# Side-chain replacements in a minibinder against a putative pterin-4-alpha-carbinolamine dehydratase

Target, from Flavobacteriaceae: MTLLTQDAIEKKLLRFPDWEYYENAIHVEFEFDNFKDCFSAMSRIAFECEAQNHHPNWTNVYNILTISLSTHSANGVTEKDFKLAEAIETIVEVQE

Starting binder, 85 residues: MSSSESSERRRRRLEREVRRIENFLRRFMSLYKRRRASEDKSDEKREIIELLEISLPLAMAEYKRVAKELGVSEEEAERFLERLR

Modelled complex:
Amino acid sequence: MTLLTQDAIEKKLLRFPDWEYYENAIHVEFEFDNFKDCFSAMSRIAFECEAQNHHPNWTNVYNILTISLSTHSANGVTEKDFKLAEAIETIVEVQE
Amino acid sequence: MSSSESSERRRRRLEREVRRIENFLRRFMSLYKRRRASEDKSDEKREIIELLEISLPLAMAEYKRVAKELGVSEEEAERFLERLR
């Protein structure tokens, strides 16, 4: 598992404009129309996390979902984080 | 969905889209400036610069189009684009 440089991360983030790199992780915040839509998205994301065996640090307050991704074993951001980020974006986009 | 809710949803989508384009443009220019300062002459660098040069005018045009729908004047949109340089 290869730790990505900041330059590599910023290049990959061109395809993820809502995500930001800081504090050794990539972060996003999603706002849904209501709690039910947010929870539904979280449930679908959870299934994907299990399929990839990669899990976020996340927080939900009503219709807001905040997600942080990093690879603890690599002490930083890796390709696994972006693979999960891509799946998350697909799940959220399809629900819209 | 009521027409009031539909208008608010459309406005939120446009605001999100503008923010996404602005973030893309900021990152693009930062990467472009760093790559332009580099003396790396690899084929990979040339391909990336060519892709970015094609993408930049398209992204700027889309930014202006979406910003106009939100009521941002052409002059205001041009000032944002100038600040990126």
């Amino acid at each position: 598992m290869t730790l990505l440089t900041q330059d590599a991360i910023e290049k990959k983030l061109l395809r993820f404009p809502d995500w930001e790199y800081y504090e050794n992780a990539i972060h996003v915040e999603f706002e849904f129309d209501n709690f039910k839509d947010c929870f539904s998205a979280m449930s679908r994301i959870a299934f994907e996390c299990e399929a990839q065996n990669h899990h976020p640090n996340w927080t939900n307050v009503y219709n807001i979902l905040t997600i942080s991704l990093s690879t603890h074993s690599a002490n930083g951001v890796t390709e696994k984080d972006f693979k999960l980020a891509e799946a998350i974006e697909t799940i959220v986009e399809v629900q819209e | 969905m009521s027409s009031s809710e539909s208008s608010e949803r459309r406005r939120r989508r446009l605001e999100r889209e503008v923010r996404r384009i602005e973030n893309f443009l900021r990152r693009f220019m930062s990467l472009y400036k760093r790559r332009r300062a580099s003396e790396d002459k690899s084929d990979e660098k040339r391909e990336i610069i060519e892709l970015l040069e094609i993408s930049l005018p398209l992204a700027m045009a889309e930014y202006k189009r979406v910003a106009k729908e939100l009521g941002v004047s052409e002059e205001e949109a041009e000032r944002f684009l100038e600040r990126l340089r």

The binder's first helix lay across a largely acidic site. There the target presented helical residues Asp7, Glu10, Lys11, Leu13 and Leu14, loop residues Pro17, Asp18, Trp19 and Asp33, and strand residues Glu20, Glu29 and Glu31.

All structures and outcomes here were computed, not measured. Each mutant was built from and compared with the reference, the best design up to that point. Replacements lay in the binder's first helix unless noted.

## Arg19Tyr and Arg20Phe

Binder Arg19 had no steady contact, whereas Arg20 rested against target Pro17 and Asp18 and formed salt bridges with Asp18 and Glu89. The mutant scored far below the reference and had no reliable binding pose. Losing positive charge beside these carboxylates was a plausible cause.

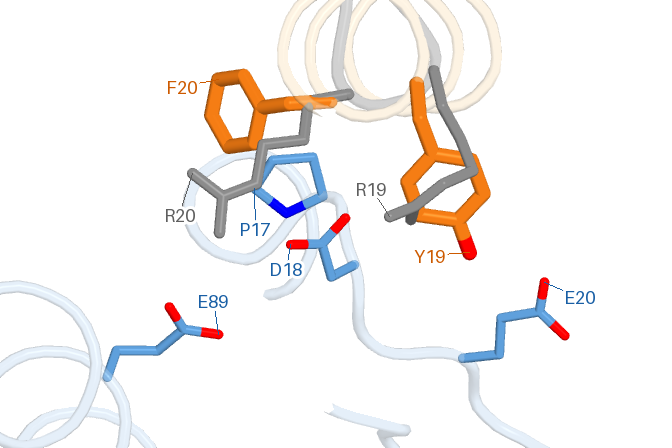
Arg20Phe and Arg19Tyr overlaid on the earlier pose near target Pro17, Asp18 and Glu89, with old side chains gray, new ones orange and target residues blue. These views use one predicted model apiece and draw its polar contacts as dashes; the description keeps to bonds found in a majority of the models.

## Arg20Met and Phe28Ala

Binder Arg20 was replaced again, along with Phe28, which only grazed target Leu14. The pair was predicted to weaken binding, and the pose was uncertain. Methionine is long and flexible like arginine but cannot form salt bridges, which may have mattered.

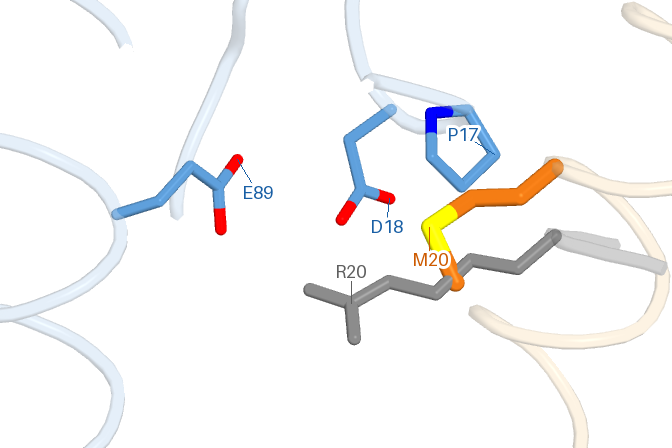
Arg20Met with target Pro17, Asp18 and Glu89.

## Arg16His, Arg27Gln and Leu31Tyr

Binder Arg16 paired with target Glu96. Arg27 paired with target Glu10, touched Leu13 and Leu14, and hydrogen-bonded to the Trp19 backbone. Binder Leu31 lay against target Glu10, Lys11 and Leu14. Predicted binding weakened sharply. With three replacements and no dependable pose, the cause remained open.

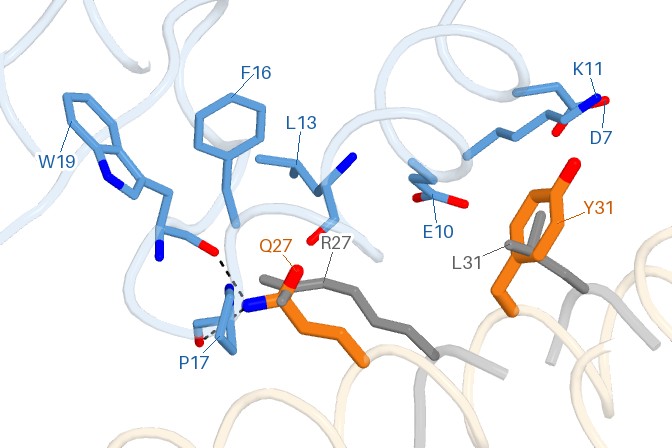
Arg27Gln and Leu31Tyr with target Glu10, Lys11, Leu13 and Trp19.

## Arg27Asn and Ile48Glu

Binder Arg27 reached from target Glu10 to Trp19, while Ile48, in the second helix, brushed target Lys11. This mutant scored far above the reference and took its place.

Asn27 kept only the contact with target Leu13, and Glu48 still just brushed Lys11. Elsewhere, binder Arg16 switched from target Glu96 to Asp18, and Arg12 gained contact with target Glu31. Binder Asn23 traded packing on target Pro17 for Glu20, and Arg20 lost its bridge to target Glu89. The shorter residue 27 may have let the helix settle differently, and Glu48 may have complemented the lysine's charge, but neither was tested alone.

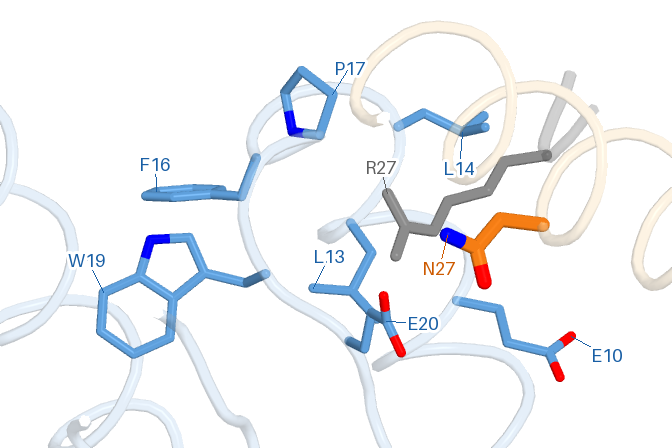
Arg27Asn with target Glu10, Leu13, Leu14 and Trp19.

## Arg9His and Leu31Arg

Binder Arg9 formed a salt bridge with target Asp33, and Leu31 still lay against target Glu10, Lys11 and Leu14. Together the replacements were predicted to weaken binding greatly, leaving no credible pose. Arginine at 31 may have been too long, or repelled by target Lys11.

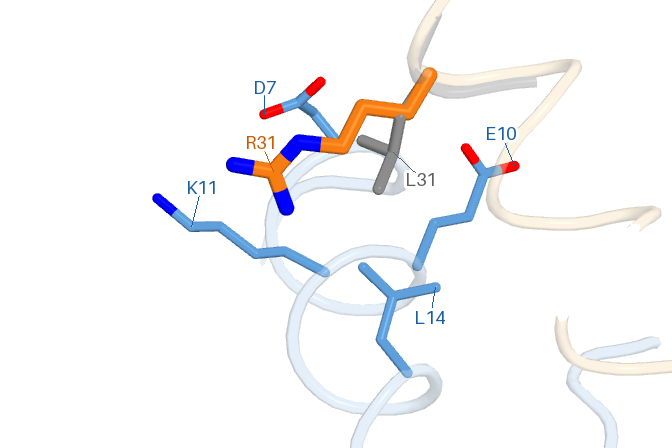
Leu31Arg overlaid on the earlier pose near target Glu10, Lys11 and Leu14.

## Arg9Asn, Leu31Tyr and Arg35His

The same two positions changed along with binder Arg35, which paired with target Asp7 but sat near the like charge of Lys11. The mutant fell far below the reference and could not be placed reliably. Tyrosine may have crowded position 31, and histidine, usually neutral, would pair poorly with an aspartate.

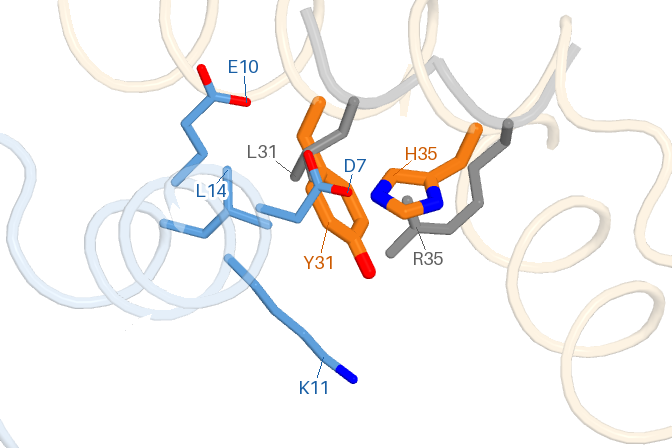
Leu31Tyr and Arg35His with target Asp7, Glu10, Lys11 and Leu14.

## Glu15Ala and Phe24Tyr

Binder Glu15 had no lasting contact, and Phe24 rested on target Leu14. These replacements were predicted to strengthen binding and were carried forward. Tyr24 kept the leucine contact and Ala15 made none, so contacts did not explain the gain. Alanine favors helices, and removing a negative charge might have suited this acidic target.

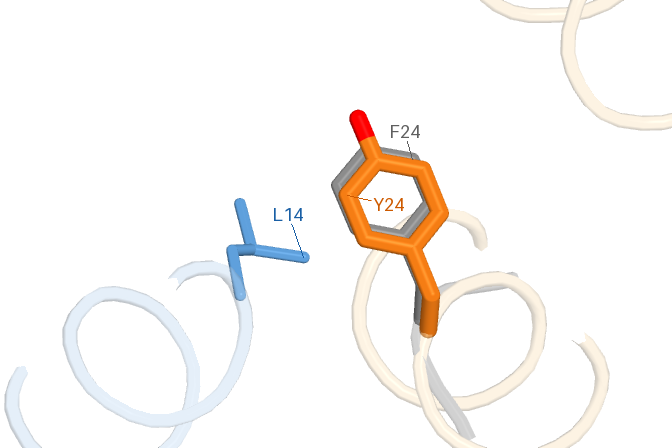
Phe24Tyr with target Leu14.

## Arg12Tyr and Arg35Tyr

Binder Arg12 touched target Glu31 and paired with Asp33, while Arg35 paired with target Asp7. The mutant scored below the reference. Tyr12 still touched target Glu31 and Tyr35 lay against Asp7, but both salt bridges were gone. Packing apparently did not make up for charge pairing.

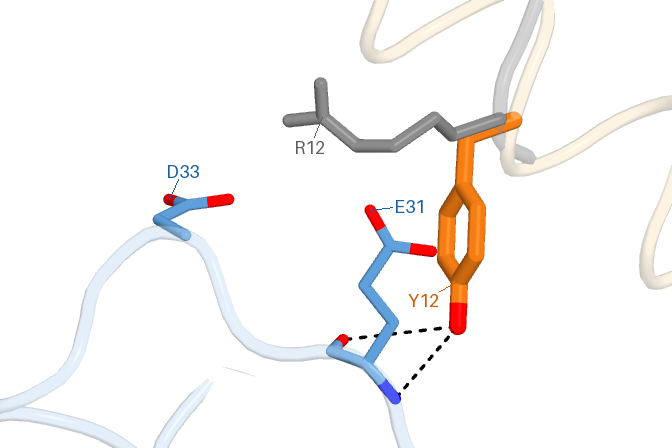
Arg12Tyr with target Glu31 and Asp33.

## Arg16Ala, Arg34Tyr and Arg35Lys

All three binder arginines formed salt bridges: Arg16 with target Asp18, Arg34 with Asp7 and Glu10, and Arg35 with Asp7. A large loss of binding was predicted, with no trustworthy pose. Lysine preserved one charge, but removing the other two probably weakened attraction to both acidic patches.

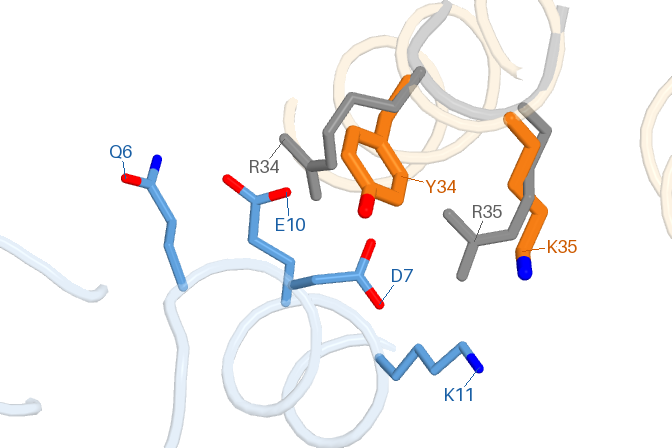
Arg34Tyr and Arg35Lys overlaid on the earlier pose near target Asp7, Glu10 and Lys11.

## Arg19Glu and Arg20Ser

Binder Arg19 now skimmed target Pro17, while Arg20 lay against Pro17 and paired with Asp18. The mutant scored far lower, and its placement was unresolved. Serine could not supply the salt bridge, and the new glutamate may have been repelled by nearby target carboxylates.

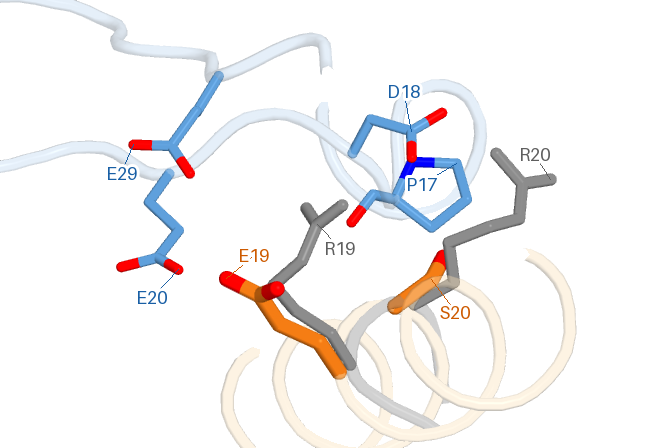
Arg20Ser and Arg19Glu overlaid on the earlier pose near target Pro17, Asp18 and Glu20.

## Tyr24Phe, Phe28Met and Arg35Trp

Binder Tyr24 rested on target Leu14, Phe28 grazed it, and Arg35 paired with target Asp7. Predicted binding was much weaker.

Phe24 and Met28 kept similar contacts, while Trp35 touched and hydrogen-bonded to target Asp7. Binder Asn23 and Asn27 lost their packing on target Glu20 and Leu13, respectively. New contacts linked binder Arg9, Arg16 and Arg34 to target Asp33, Glu96 and Gln6, in that order. The lost charge, the reversal at 24 or a shifted helix could each have contributed.

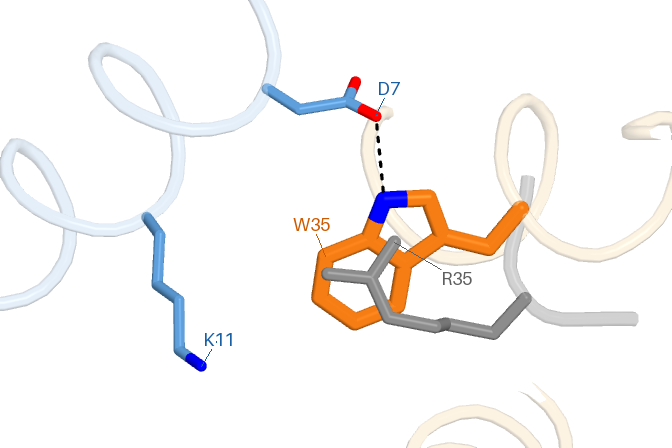
Arg35Trp with target Asp7 and Lys11.

## Asn23Gln and Leu31Ile

Binder Asn23 hydrogen-bonded to target Glu20 and the Pro17 backbone, and Leu31 touched target Glu10, Lys11 and Leu14. Though chemically conservative, the mutant scored far below the reference and lacked a clear pose. Glutamine's extra methylene may have misplaced the amide, though isoleucine's different shape could also have mattered.

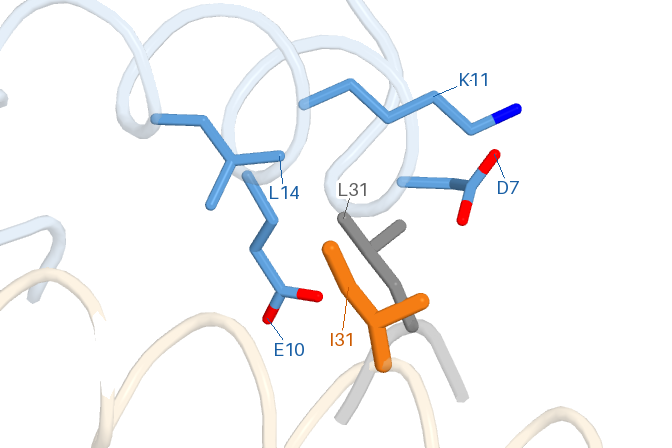
Leu31Ile with target Glu10, Lys11 and Leu14.

## Arg20Trp, Asn23Ile and Leu31Tyr

Binder Arg20 and Asn23 held the target's Pro17–Asp18 loop, and Leu31 met the target helix. The replacements were predicted to weaken binding severely, and no convincing pose emerged. Tryptophan and isoleucine could not reproduce the salt bridge and side-chain hydrogen bonds, and tyrosine again added bulk.

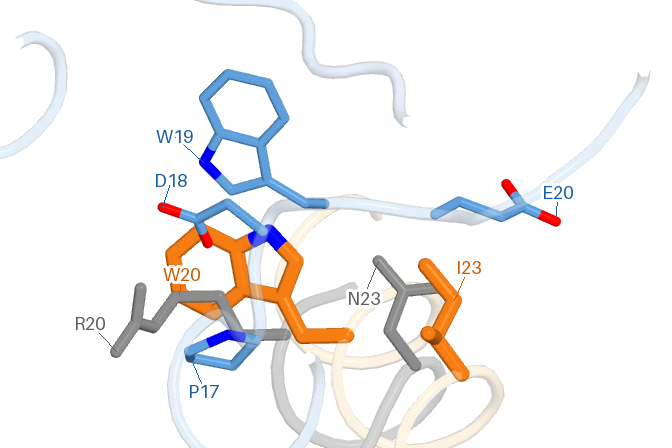
Asn23Ile and Arg20Trp with target Pro17, Asp18 and Glu20.

## Arg9Gln, Phe28Ala and Leu31Val

Binder Arg9 paired with target Asp33, Phe28 grazed Leu14, and Leu31 touched Glu10, Lys11 and Leu14. Scoring far above the reference, this mutant became the new one.

Gln9 had no steady contact, Ala28 remained marginal, and Val31 touched only target Glu10 and Lys11. Binder Asn23 also lost its hydrogen bond to target Glu20. These losses did not explain the gain, although smaller side chains may have fitted the target helix more easily. Phe28Ala's presence here also suggested that Arg20Met had caused that earlier pair's decline.

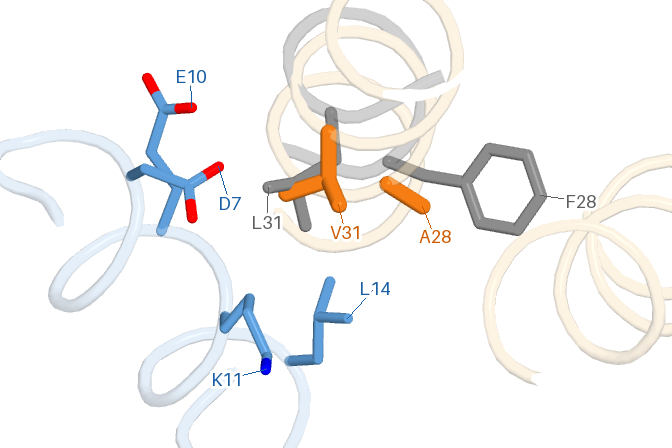
Leu31Val and Phe28Ala with target Glu10, Lys11 and Leu14.

## Arg12Ile and Arg20Met

Binder Arg12 now paired with both target Glu31 and Asp33, and Arg20 with Asp18. The mutant scored far below the reference, without a dependable pose. Two hydrophobic residues facing carboxylates were the likely cause.

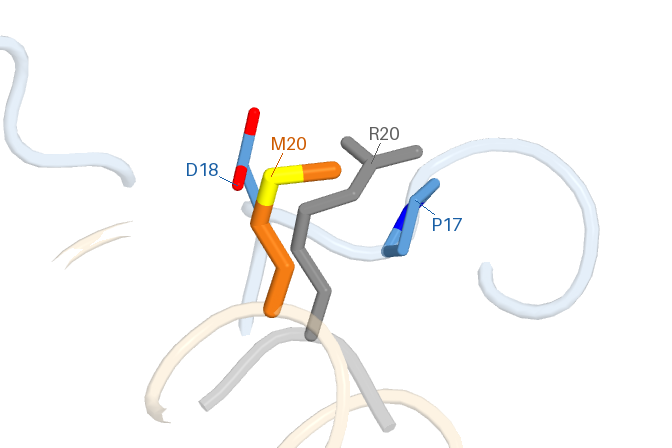
Arg20Met with target Pro17 and Asp18.

## Asn23His and Asn27Arg

Binder Asn23 hydrogen-bonded to the target's Pro17 backbone and touched Glu20, while Asn27 lay against target Glu10 and Leu13. Binding was predicted to weaken greatly, and the pose was indeterminate. Arginine may have been too long at 27, or histidine may have disturbed the backbone bond.

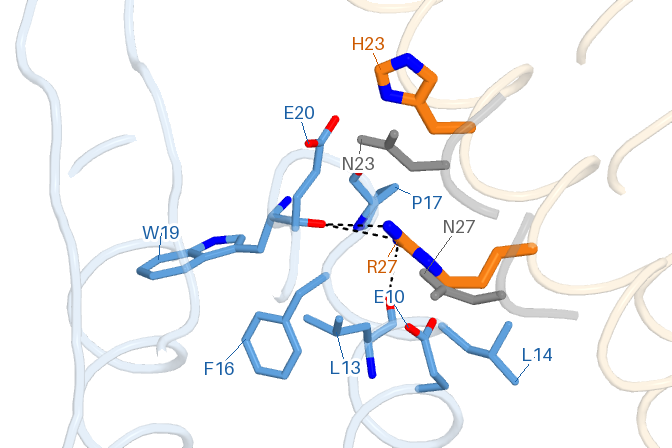
Asn27Arg and Asn23His with target Glu10, Leu13, Pro17 and Glu20.

## The final design

The best design carried Arg9Gln, Glu15Ala, Phe24Tyr, Arg27Asn, Phe28Ala, Leu31Val and Ile48Glu. It scored far above the starting binder, with a confidently predicted interface in which binder Glu48 paired with target Lys11 and binder Ser30 hydrogen-bonded to target Glu10.

Final binder: MSSSESSEQRRRRLAREVRRIENYLRNAMSVYKRRRASEDKSDEKREEIELLEISLPLAMAEYKRVAKELGVSEEEAERFLERLR

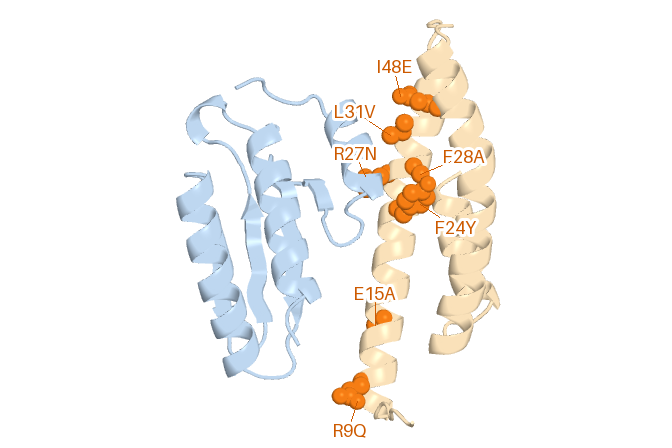
The final complex, with the target pale blue, the binder pale orange and side chains that differ from the start as orange spheres.

## What the predictions favored

The predictions favored binder arginines facing the target's acidic patches: 12 at Glu31 and Asp33, 16 and 20 at Asp18, 34 at Asp7 and Glu10, and 35 at Asp7. Every mutant that replaced one scored lower, with the most evidence at 20 and 35. The salt bridge from binder position 9 was dispensable.

Between these charges, the preferred binder had Asn23 for the target's Pro17 backbone, Tyr24 on Leu14, a short Asn27 against Glu10 and Leu13, and small Ala28 and Val31 beside the target helix. Binder Glu48 complemented target Lys11.

The choices to avoid were uncharged replacements for the five arginines, larger residues at 27 or 31, and loss of Asn23. Because replacements always came in groups, each preference remained an inference.